Client: The target is a DUF1667 domain-containing protein.

Its sequence is: MQSRFQSEEENSVVKTIRCILCPTGCEIDVKKTSGEEVEFEGYTCKRGLDYAKQEFYEPRRVLTTTMRVRNGFLPLIPVRTEKAIPKDKINEALNIIAQKVIEAPIKMGDVLVEDIAHTDINLIASRNLDKA

The starting minibinder is: DNLDEFVRYLKRLGLEPFDEFAEFAYKNKGKSFDEIAKLYVKEKGDDDAAIIVDAMKIQFNKMYQ

Predicted complex (target, then binder):
């Protein structure tokens, strides 16, 4: 039983997910096996396994990027989503942001795009930017 | 040129993800954006680097064609 965890070369860990559902805080490894299958290791309960599957197959990210500005001290302002959005929505969000030019002045926290990419999450300014 | 100007704007933003990419691009001055982006993703080796590169490439293209 102990020897089954000695060789890191037999399966490669492609991701480690920490379960947040209980105080145990299991670190769940996702290991690639033969073909396109993966295995989840390190969970102590079904809920932890289900959490890890959800995080692996439906990852989310806070999107941080820039947006073009007219009449500002700089022609760009840093922007971010208020919360993490589905990773598969990031490209759509980036294209929406790229099509827009906003007018200075801008204050940190200003909502620049509501409900970006149908996520129910807003895009906000990450800093102030004064008019030139 | 356009890439040099873009990198200077990124540096002035002073945010860690943009600043790190801008410093990498500066060290690789003379290469195309696509070449720099490929090297950056290869060096960082994570999904977050790919997202940063995609974001910067889209923005660069909209600013300069």
């Amino acid at each position: 039983m102990q020897s089954r965890f000695q060789s890191e070369e037999e399966n490669s860990v492609v991701k480690t997910i920490r379960c947040i559902l209980c105080p145990t805080g299991c670190e769940i490894d996702v290991k690639k096996t033969s073909g396109e299958e993966v295995e989840f290791e390190g969970y102590t309960c079904k809920r932890g396994l289900d959490y890890a599957k959800q995080e692996f197959y439906e990852p989310r990210r806070v999107l941080t990027t820039t947006m073009r500005v007219r009449n500002g001290f700089l022609p760009l302002i840093p922007v971010r989503t208020e919360k993490a959005i589905p990773k598969d929505k990031i490209n759509e969000a980036l294209n929406i942001i790229a099509q827009k030019v906003i007018e200075a002045p801008i204050k940190m926290g200003d909502v620049l795009v509501e409900d970006i990419a149908h996520t129910d999450i807003n895009l906000i300014a990450s800093r102030n930017l004064d008019k030139a | 040129d356009n890439l040099d100007e873009f990198v200077r704007y990124l540096k002035r933003l002073g945010l860690e993800p943009f600043d790190e990419f801008a410093e990498f691009a500066y060290k690789n001055k003379g290469k195309s954006f696509d070449e720099i982006a490929k090297l950056y993703v290869k060096e960082k080796g994570d999904d977050d680097a790919a997202i940063i590169v995609d974001a910067m490439k889209i923005q660069f293209n909209k600013m300069y064609q």

Consultant: None of these binders has been made or tested, so every structure and binding effect is a prediction.

Client: The first step is D47R, in the binder's fourth helix. D47 lies against the target's K87 and forms a salt bridge with it. What happens?

Consultant: Computed binding goes down sharply, and no reliable bound arrangement emerges. Arginine probably turns the attraction to that lysine into repulsion. The start remains the running best.

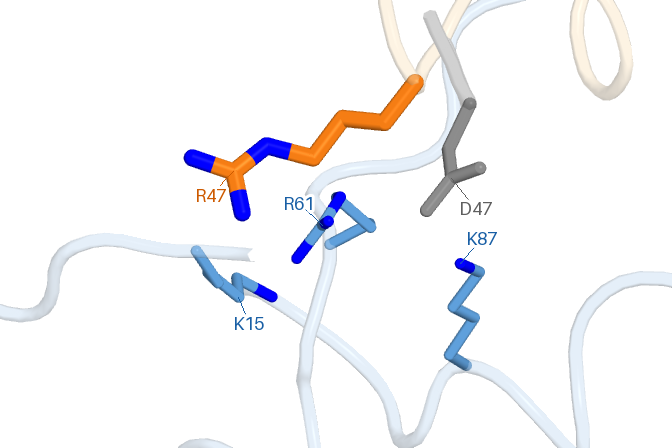
D47R overlaid on the earlier design's pose, with the old side chain gray, the new one orange, and target residues K15, R61 and K87 blue. Throughout, dashed lines are the polar contacts of just the one model drawn; the text goes by what most predictions agree on, which may be fewer bonds.

Client: What about F18W in helix 2? F18 rests on the target's strand at T64, T65 and T66.

Consultant: It is predicted to bind worse, so F18 stays. Tryptophan hydrogen-bonds to the backbone of target T64 and still touches T64 and T65, but loses T66. The larger ring seems to fit this strand less well.

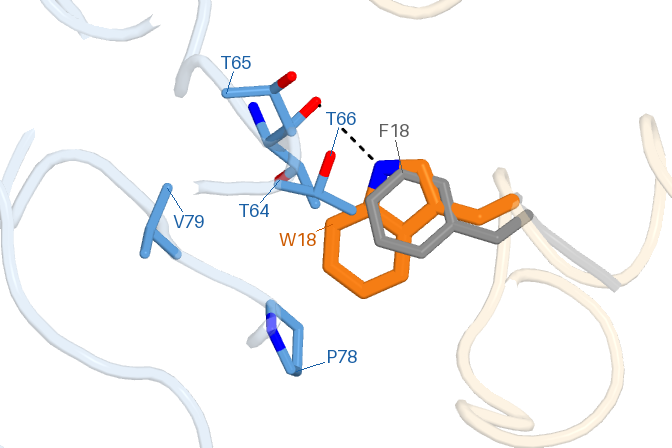
F18W beside target T64, T65, T66 and P78.

Client: Y9, in helix 1, sits against the target's L74 and P75. How does Y9F fare?

Consultant: It is expected to be a far weaker binder, with no dependable placement on the target. Only a hydroxyl is removed, and tyrosine's packing contacts do not explain so large an effect.

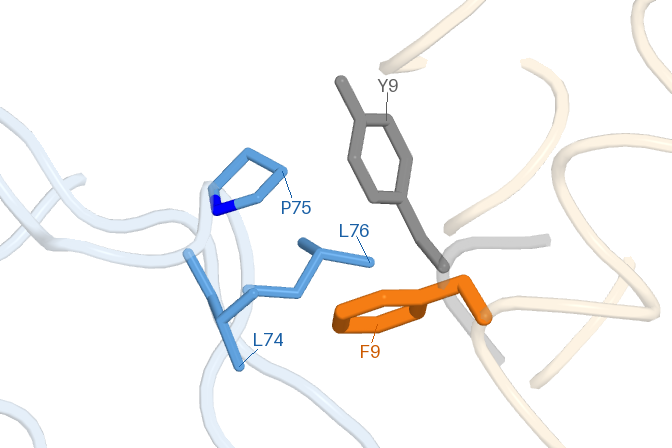
Y9F with target L74, P75 and L76.

Client: Next come Q59E, F60Y and K62A together, in helix 4. Q59 hydrogen-bonds to target T66 and touches L76, F60 has no lasting contact, and K62 lies against target R68 and A98.

Consultant: The combination is predicted to impair binding severely and is dropped. With three mutations and no trustworthy complex to inspect, the blame cannot be assigned to any one.

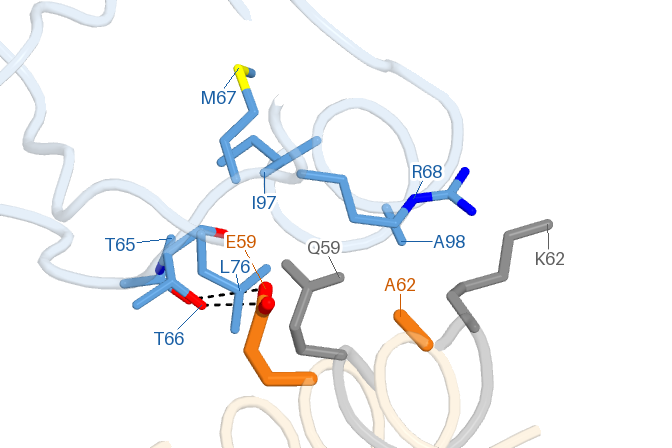
Q59E and K62A near target T66, R68, L76 and A98.

Client: And A55F? This alanine in helix 4 touches the target's L94.

Consultant: Computed binding falls steeply, and the binder finds no convincing position. The helix probably sits too close to the target here to admit a phenyl ring.

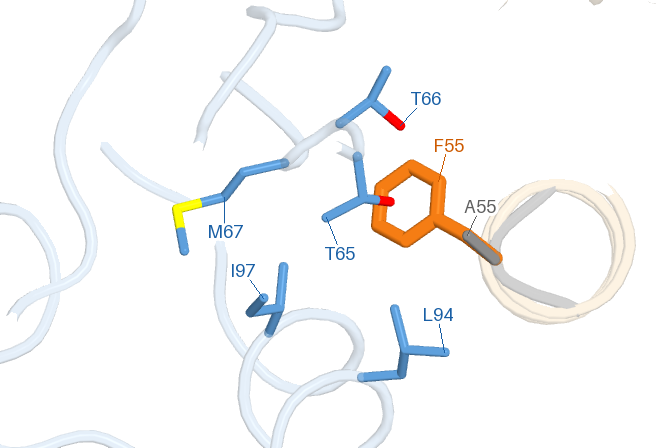
A55F overlaid on the earlier design's pose, among target T65, M67, L94 and I97.

Client: What does K62A do alone? The lysine touches target A98 and R68, close to the arginine's positive charge.

Consultant: It is predicted to improve binding and becomes the running best. A62 keeps both contacts, and its backbone hydrogen-bonds to target R68. Relief of repulsion between like charges is the likely reason.

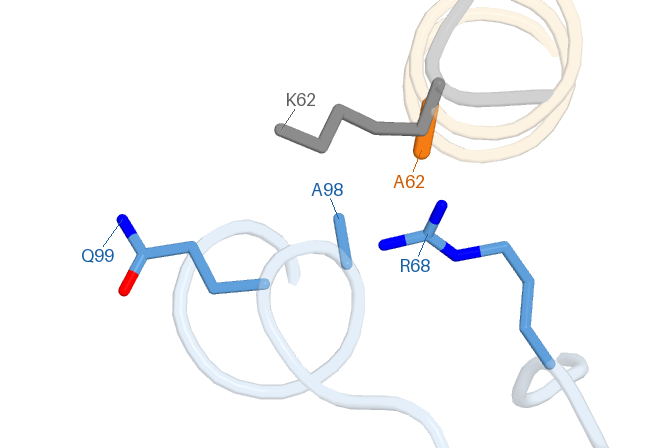
K62A beside target R68, A98 and Q99.

Client: On that background, take Y9M, A55Q and Q59L. On the target, Y9 meets L74 and P75, A55 meets L94, and Q59 hydrogen-bonds to T66.

Consultant: This variant is predicted to bind far worse and has no reliable docked structure. Losing the aromatic ring or crowding position 55 could be responsible, but the step does not separate the three mutations.

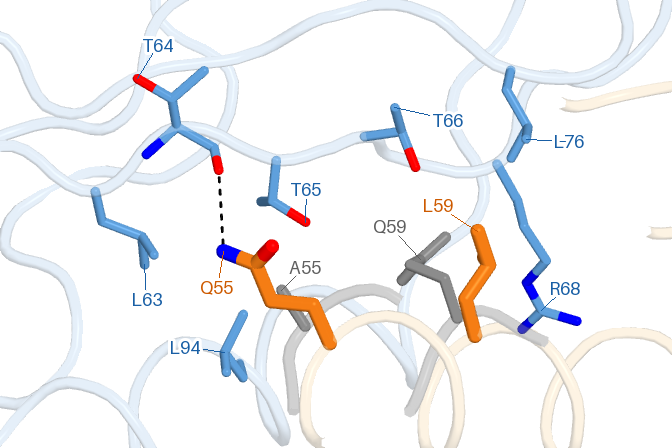
Q59L and A55Q with target T65, T66, L76 and L94.

Client: M63, in helix 4, reaches the target's R68, P75 and L76. What of M63I?

Consultant: Computed binding goes down a long way. Isoleucine retains only target L76. Being shorter and branched near the backbone, it apparently cannot span the patch as flexible methionine does.

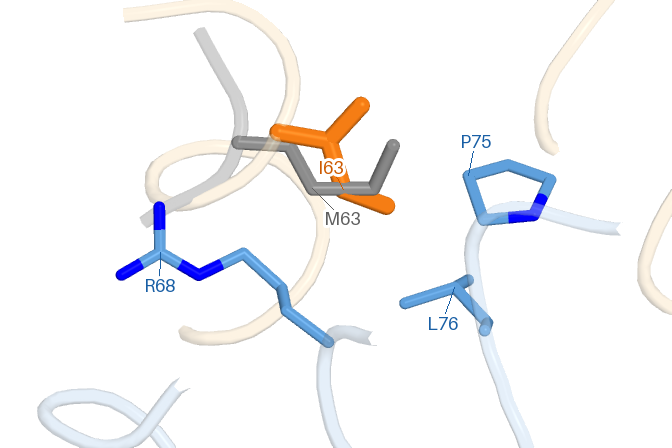
M63I against target R68, P75 and L76.

Client: How about Q59H? The glutamine lies on target T66, with hydrogen bonds that include one to its backbone.

Consultant: A much weaker binder is expected, and its placement is uncertain. A rigid ring may fit poorly in a space that accommodates a slender, flexible side chain.

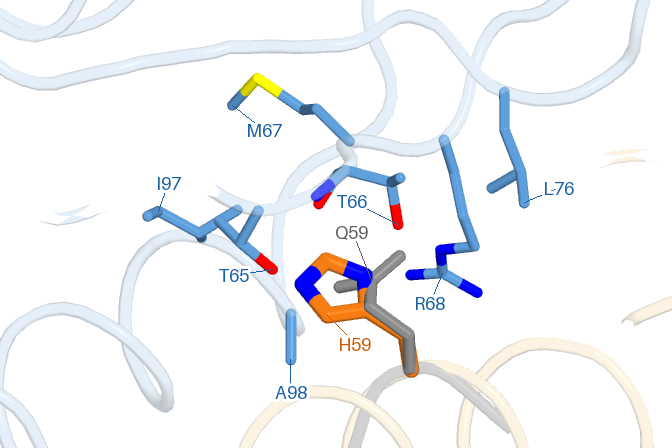
Q59H near target T66, M67, R68 and L76.

Client: The next step combines D1S at the N-terminus, Y26E in helix 2 and D54K in helix 4. D1 and Y26 make no steady contact, and D54 only grazes target L94.

Consultant: Computed binding goes up, and all three join K62A in the running best. K54 hydrogen-bonds to target N91 and lies along N91 and L94, while binder R12 gains a backbone hydrogen bond to target R127. Lysine's reach is a plausible explanation, though the other two mutations may contribute.

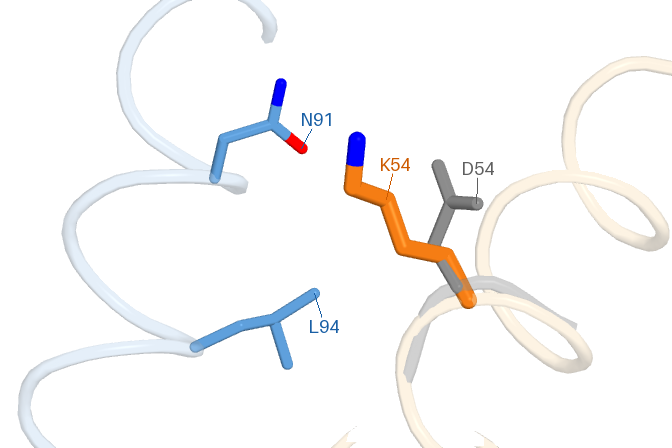
D54K beside target N91 and L94.

Client: I52, also in helix 4, just brushes the target's T64. What does I52F do?

Consultant: It is predicted to bind better and is carried forward. F52 still only skims T64, so its own contacts do not explain the gain. Binder Q59 picks up a hydrogen bond to the backbone of target T66, and K54 loses its packing against target N91, suggesting a small shift in how the helix sits.

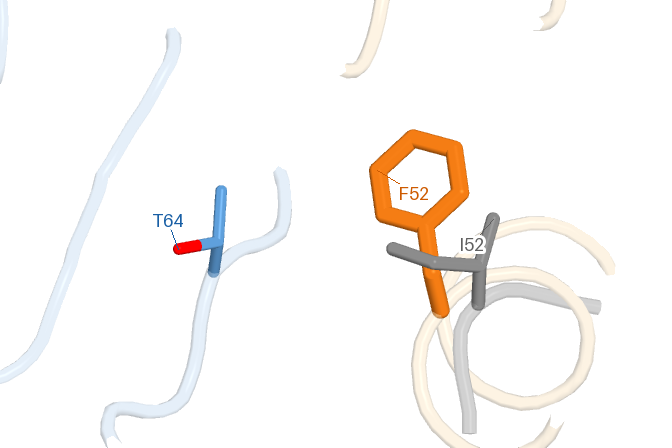
I52F near target T64.

Client: What about A55V, where the alanine meets target L94?

Consultant: It is predicted to impair binding greatly, leaving no credible complex. Together with the phenylalanine result, this suggests that even a modest increase in bulk is too much here.

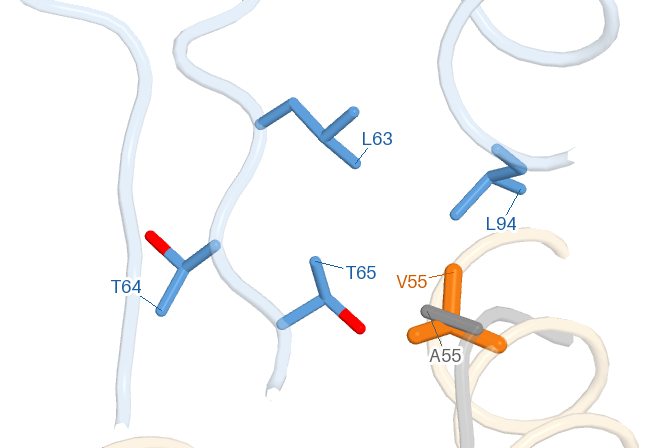
A55V among target L63, T64, T65 and L94.

Client: Now F18R, D47E and D48M. In the running best, F18 covers target T64 to T66 and P78. D47 forms salt bridges with target R61 and K87, and its neighbor D48 with R61.

Consultant: The result is expected to be a weaker binder and is set aside. E47 keeps both salt bridges, whereas M48 merely touches target R61. R18 hydrogen-bonds to the backbone of target T65 and retains P78, but gives up packing on the threonines. That loss, the missing salt bridge at 48, or both may be the cause.

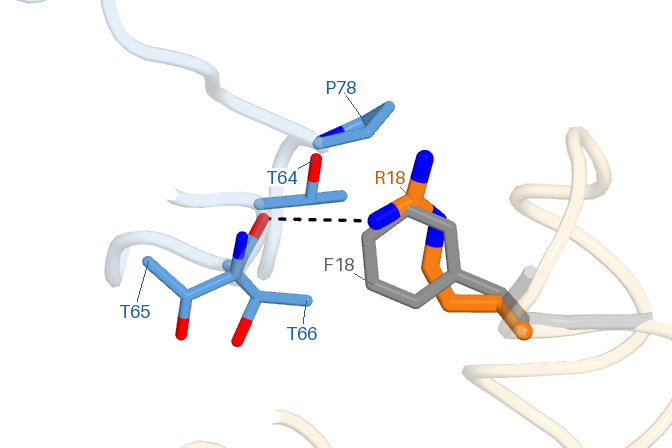
F18R with target T64, T65, T66 and P78.

Client: And Q59M, replacing the glutamine that hydrogen-bonds to target T66?

Consultant: Computed binding is about the same, so Q59 stays. Methionine lies against target T66, M67, R68 and L76, while binder Y9 and L13 lose touch with L76. Broader packing seems to make up for the lost hydrogen bonds.

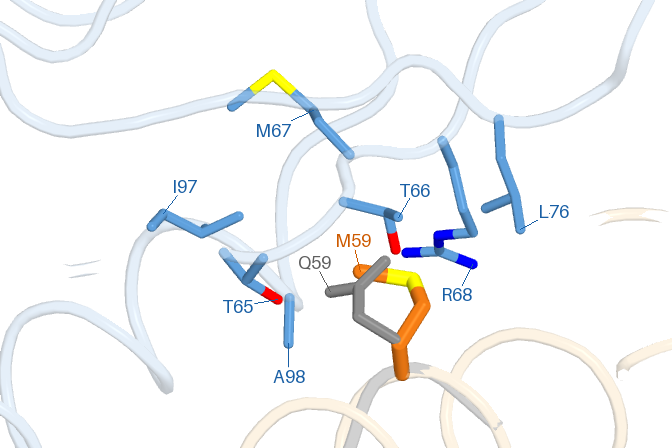
Q59M among target T66, M67, R68 and L76.

Client: R12, in helix 1, rests on target L74 and has a backbone hydrogen bond to R127. What follows from R12F?

Consultant: No real change in binding is predicted, and the running best stands. Phenylalanine keeps the L74 contact without the hydrogen bond, so arginine's charge appears dispensable.

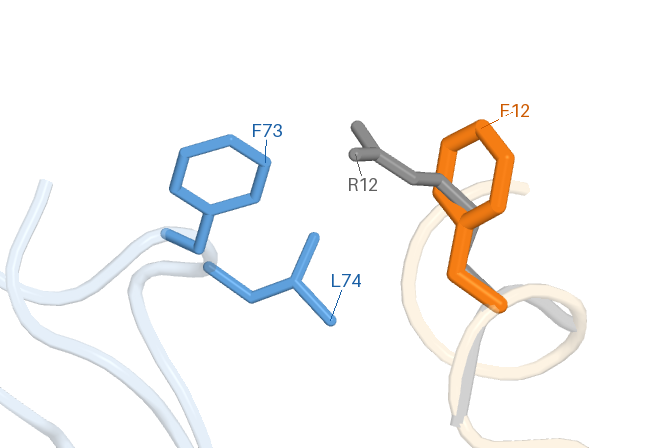
R12F beside target F73 and L74.

Client: Consider G45D, Q59E and A62K. G45 is in a loop with no stable target contact, Q59 bonds to target T66, and A62 touches target R68 and bonds to it through the backbone.

Consultant: This variant is predicted to bind about as well and is not adopted. D45 makes no steady contact, and E59 keeps one hydrogen bond to T66. K62 keeps the backbone bond and touches target A98, but neither it nor binder M63 packs against R68. The added negative charges might offset the returning lysine. Glutamate at 59 is evidently tolerable in some settings.

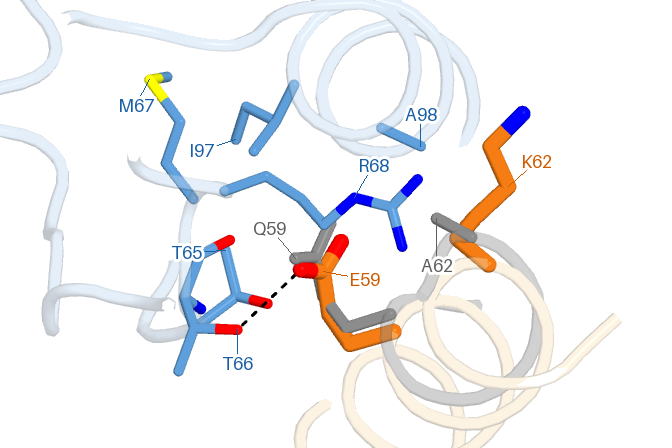
Q59E and A62K near target T66, R68 and A98.

Client: What about L13G, L15T and F52Q? L13, in helix 1, touches target L76 and P78, with a backbone bond to R127. L15, in the following loop, meets target P78 and S126, and F52 skims T64.

Consultant: Computed binding drops heavily. G13 keeps only the backbone bond, T15 keeps only target P78, and Q52 has no steady contact. Binder Y9 and F18 also lose target L76 and P78, respectively. Thinner hydrophobic cover is a likely cause, though no single mutation is isolated.

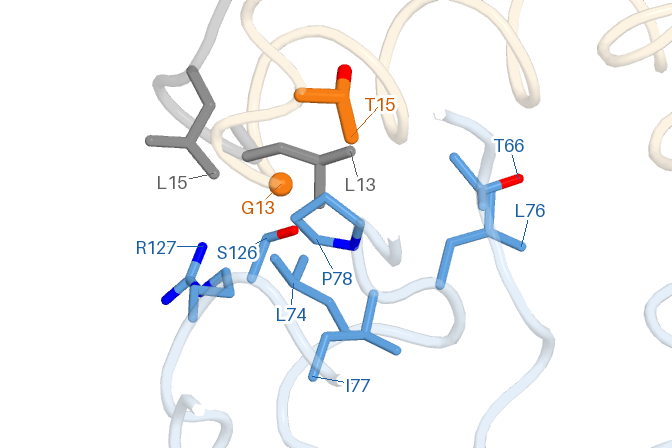
L13G and L15T with target L76, P78, S126 and R127.

Client: F6, in helix 1, touches the target's L76. How does F6R do?

Consultant: Predicted binding hardly moves, and F6 is kept. Arginine hydrogen-bonds to target T66, but binder Q59 loses a bond to that residue, and binder L13 and M63 each lose some packing. The changes may cancel out.

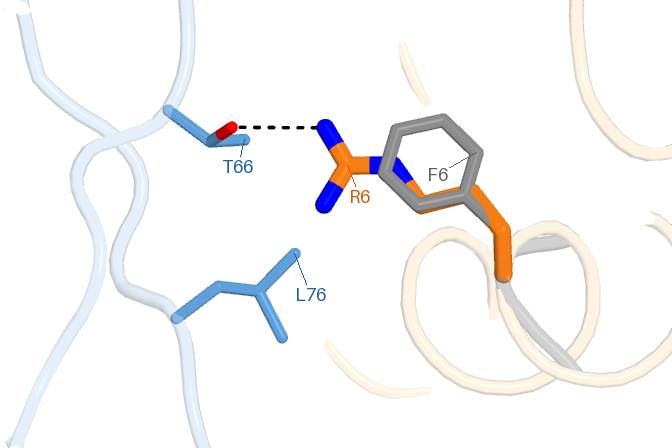
F6R near target T66 and L76.

Client: And L13F, where the leucine lies on target L76 and P78?

Consultant: It is expected to be an equally good binder, or nearly so, and L13 stays. The ring reaches target T66, L74, L76, I77 and P78, and the backbone bond to R127 survives, although binder R12 loses its own. Touching more residues need not raise predicted affinity.

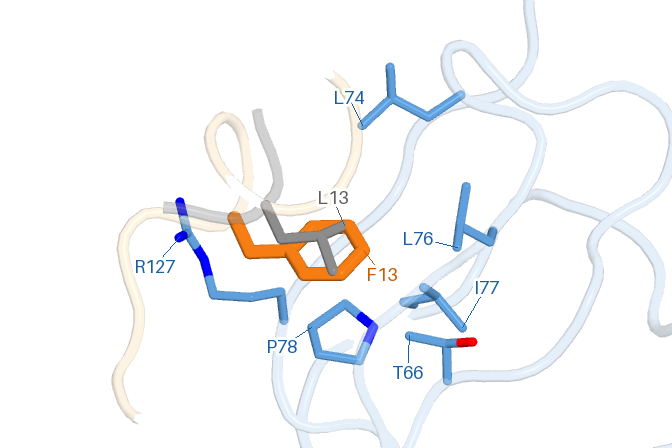
L13F among target T66, L74, L76, I77, P78 and R127.

Client: Which design ranks highest overall?

Consultant: The one carrying D1S, Y26E, I52F, D54K and K62A. It is predicted to bind far better than the start, with a confidently modelled interface.

Its sequence is: SNLDEFVRYLKRLGLEPFDEFAEFAEKNKGKSFDEIAKLYVKEKGDDDAAIFVKAMKIQFNAMYQ

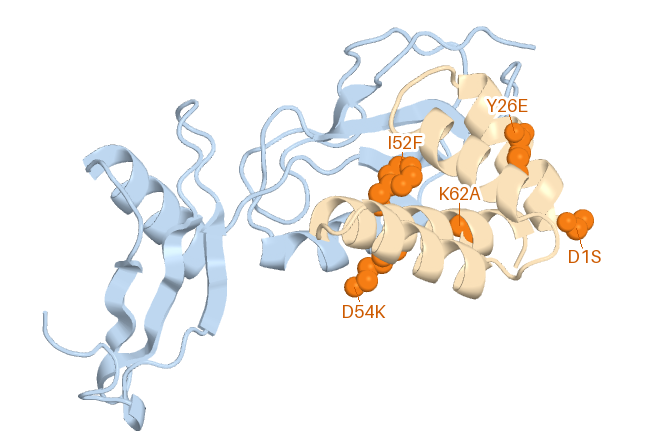
The whole final complex, with the target pale blue, the binder pale orange and side chains that differ from the start as orange spheres.

Client: So what does this target want from a binder?

Consultant: The predictions favor hydrophobic cover over the target's L74 to P78 stretch, supplied by binder Y9, L13, L15 and M63, with F18 on the target's threonines at 64 to 66. Along binder helix 4, they favor acidic residues at 47 and 48 facing target R61 and K87, alanine at 55 against target L94, and alanine at 62 beside target R68. Position 59 suits a flexible chain such as glutamine or methionine. Phenylalanine is favored at 52, and lysine at 54 has support only as part of a group. Binder positions 6 and 12 allow some variation, and 13 accepts phenylalanine.

They argue against arginine at 47, an uncompensated positive charge at 62, extra bulk at 55, histidine at 59, and stripping the hydrophobic side chains at 13, 15 and 52 together. Even the conservative-looking Y9F, F18W and M63I are predicted to impair binding, so the particular side chain matters as well as its chemical class.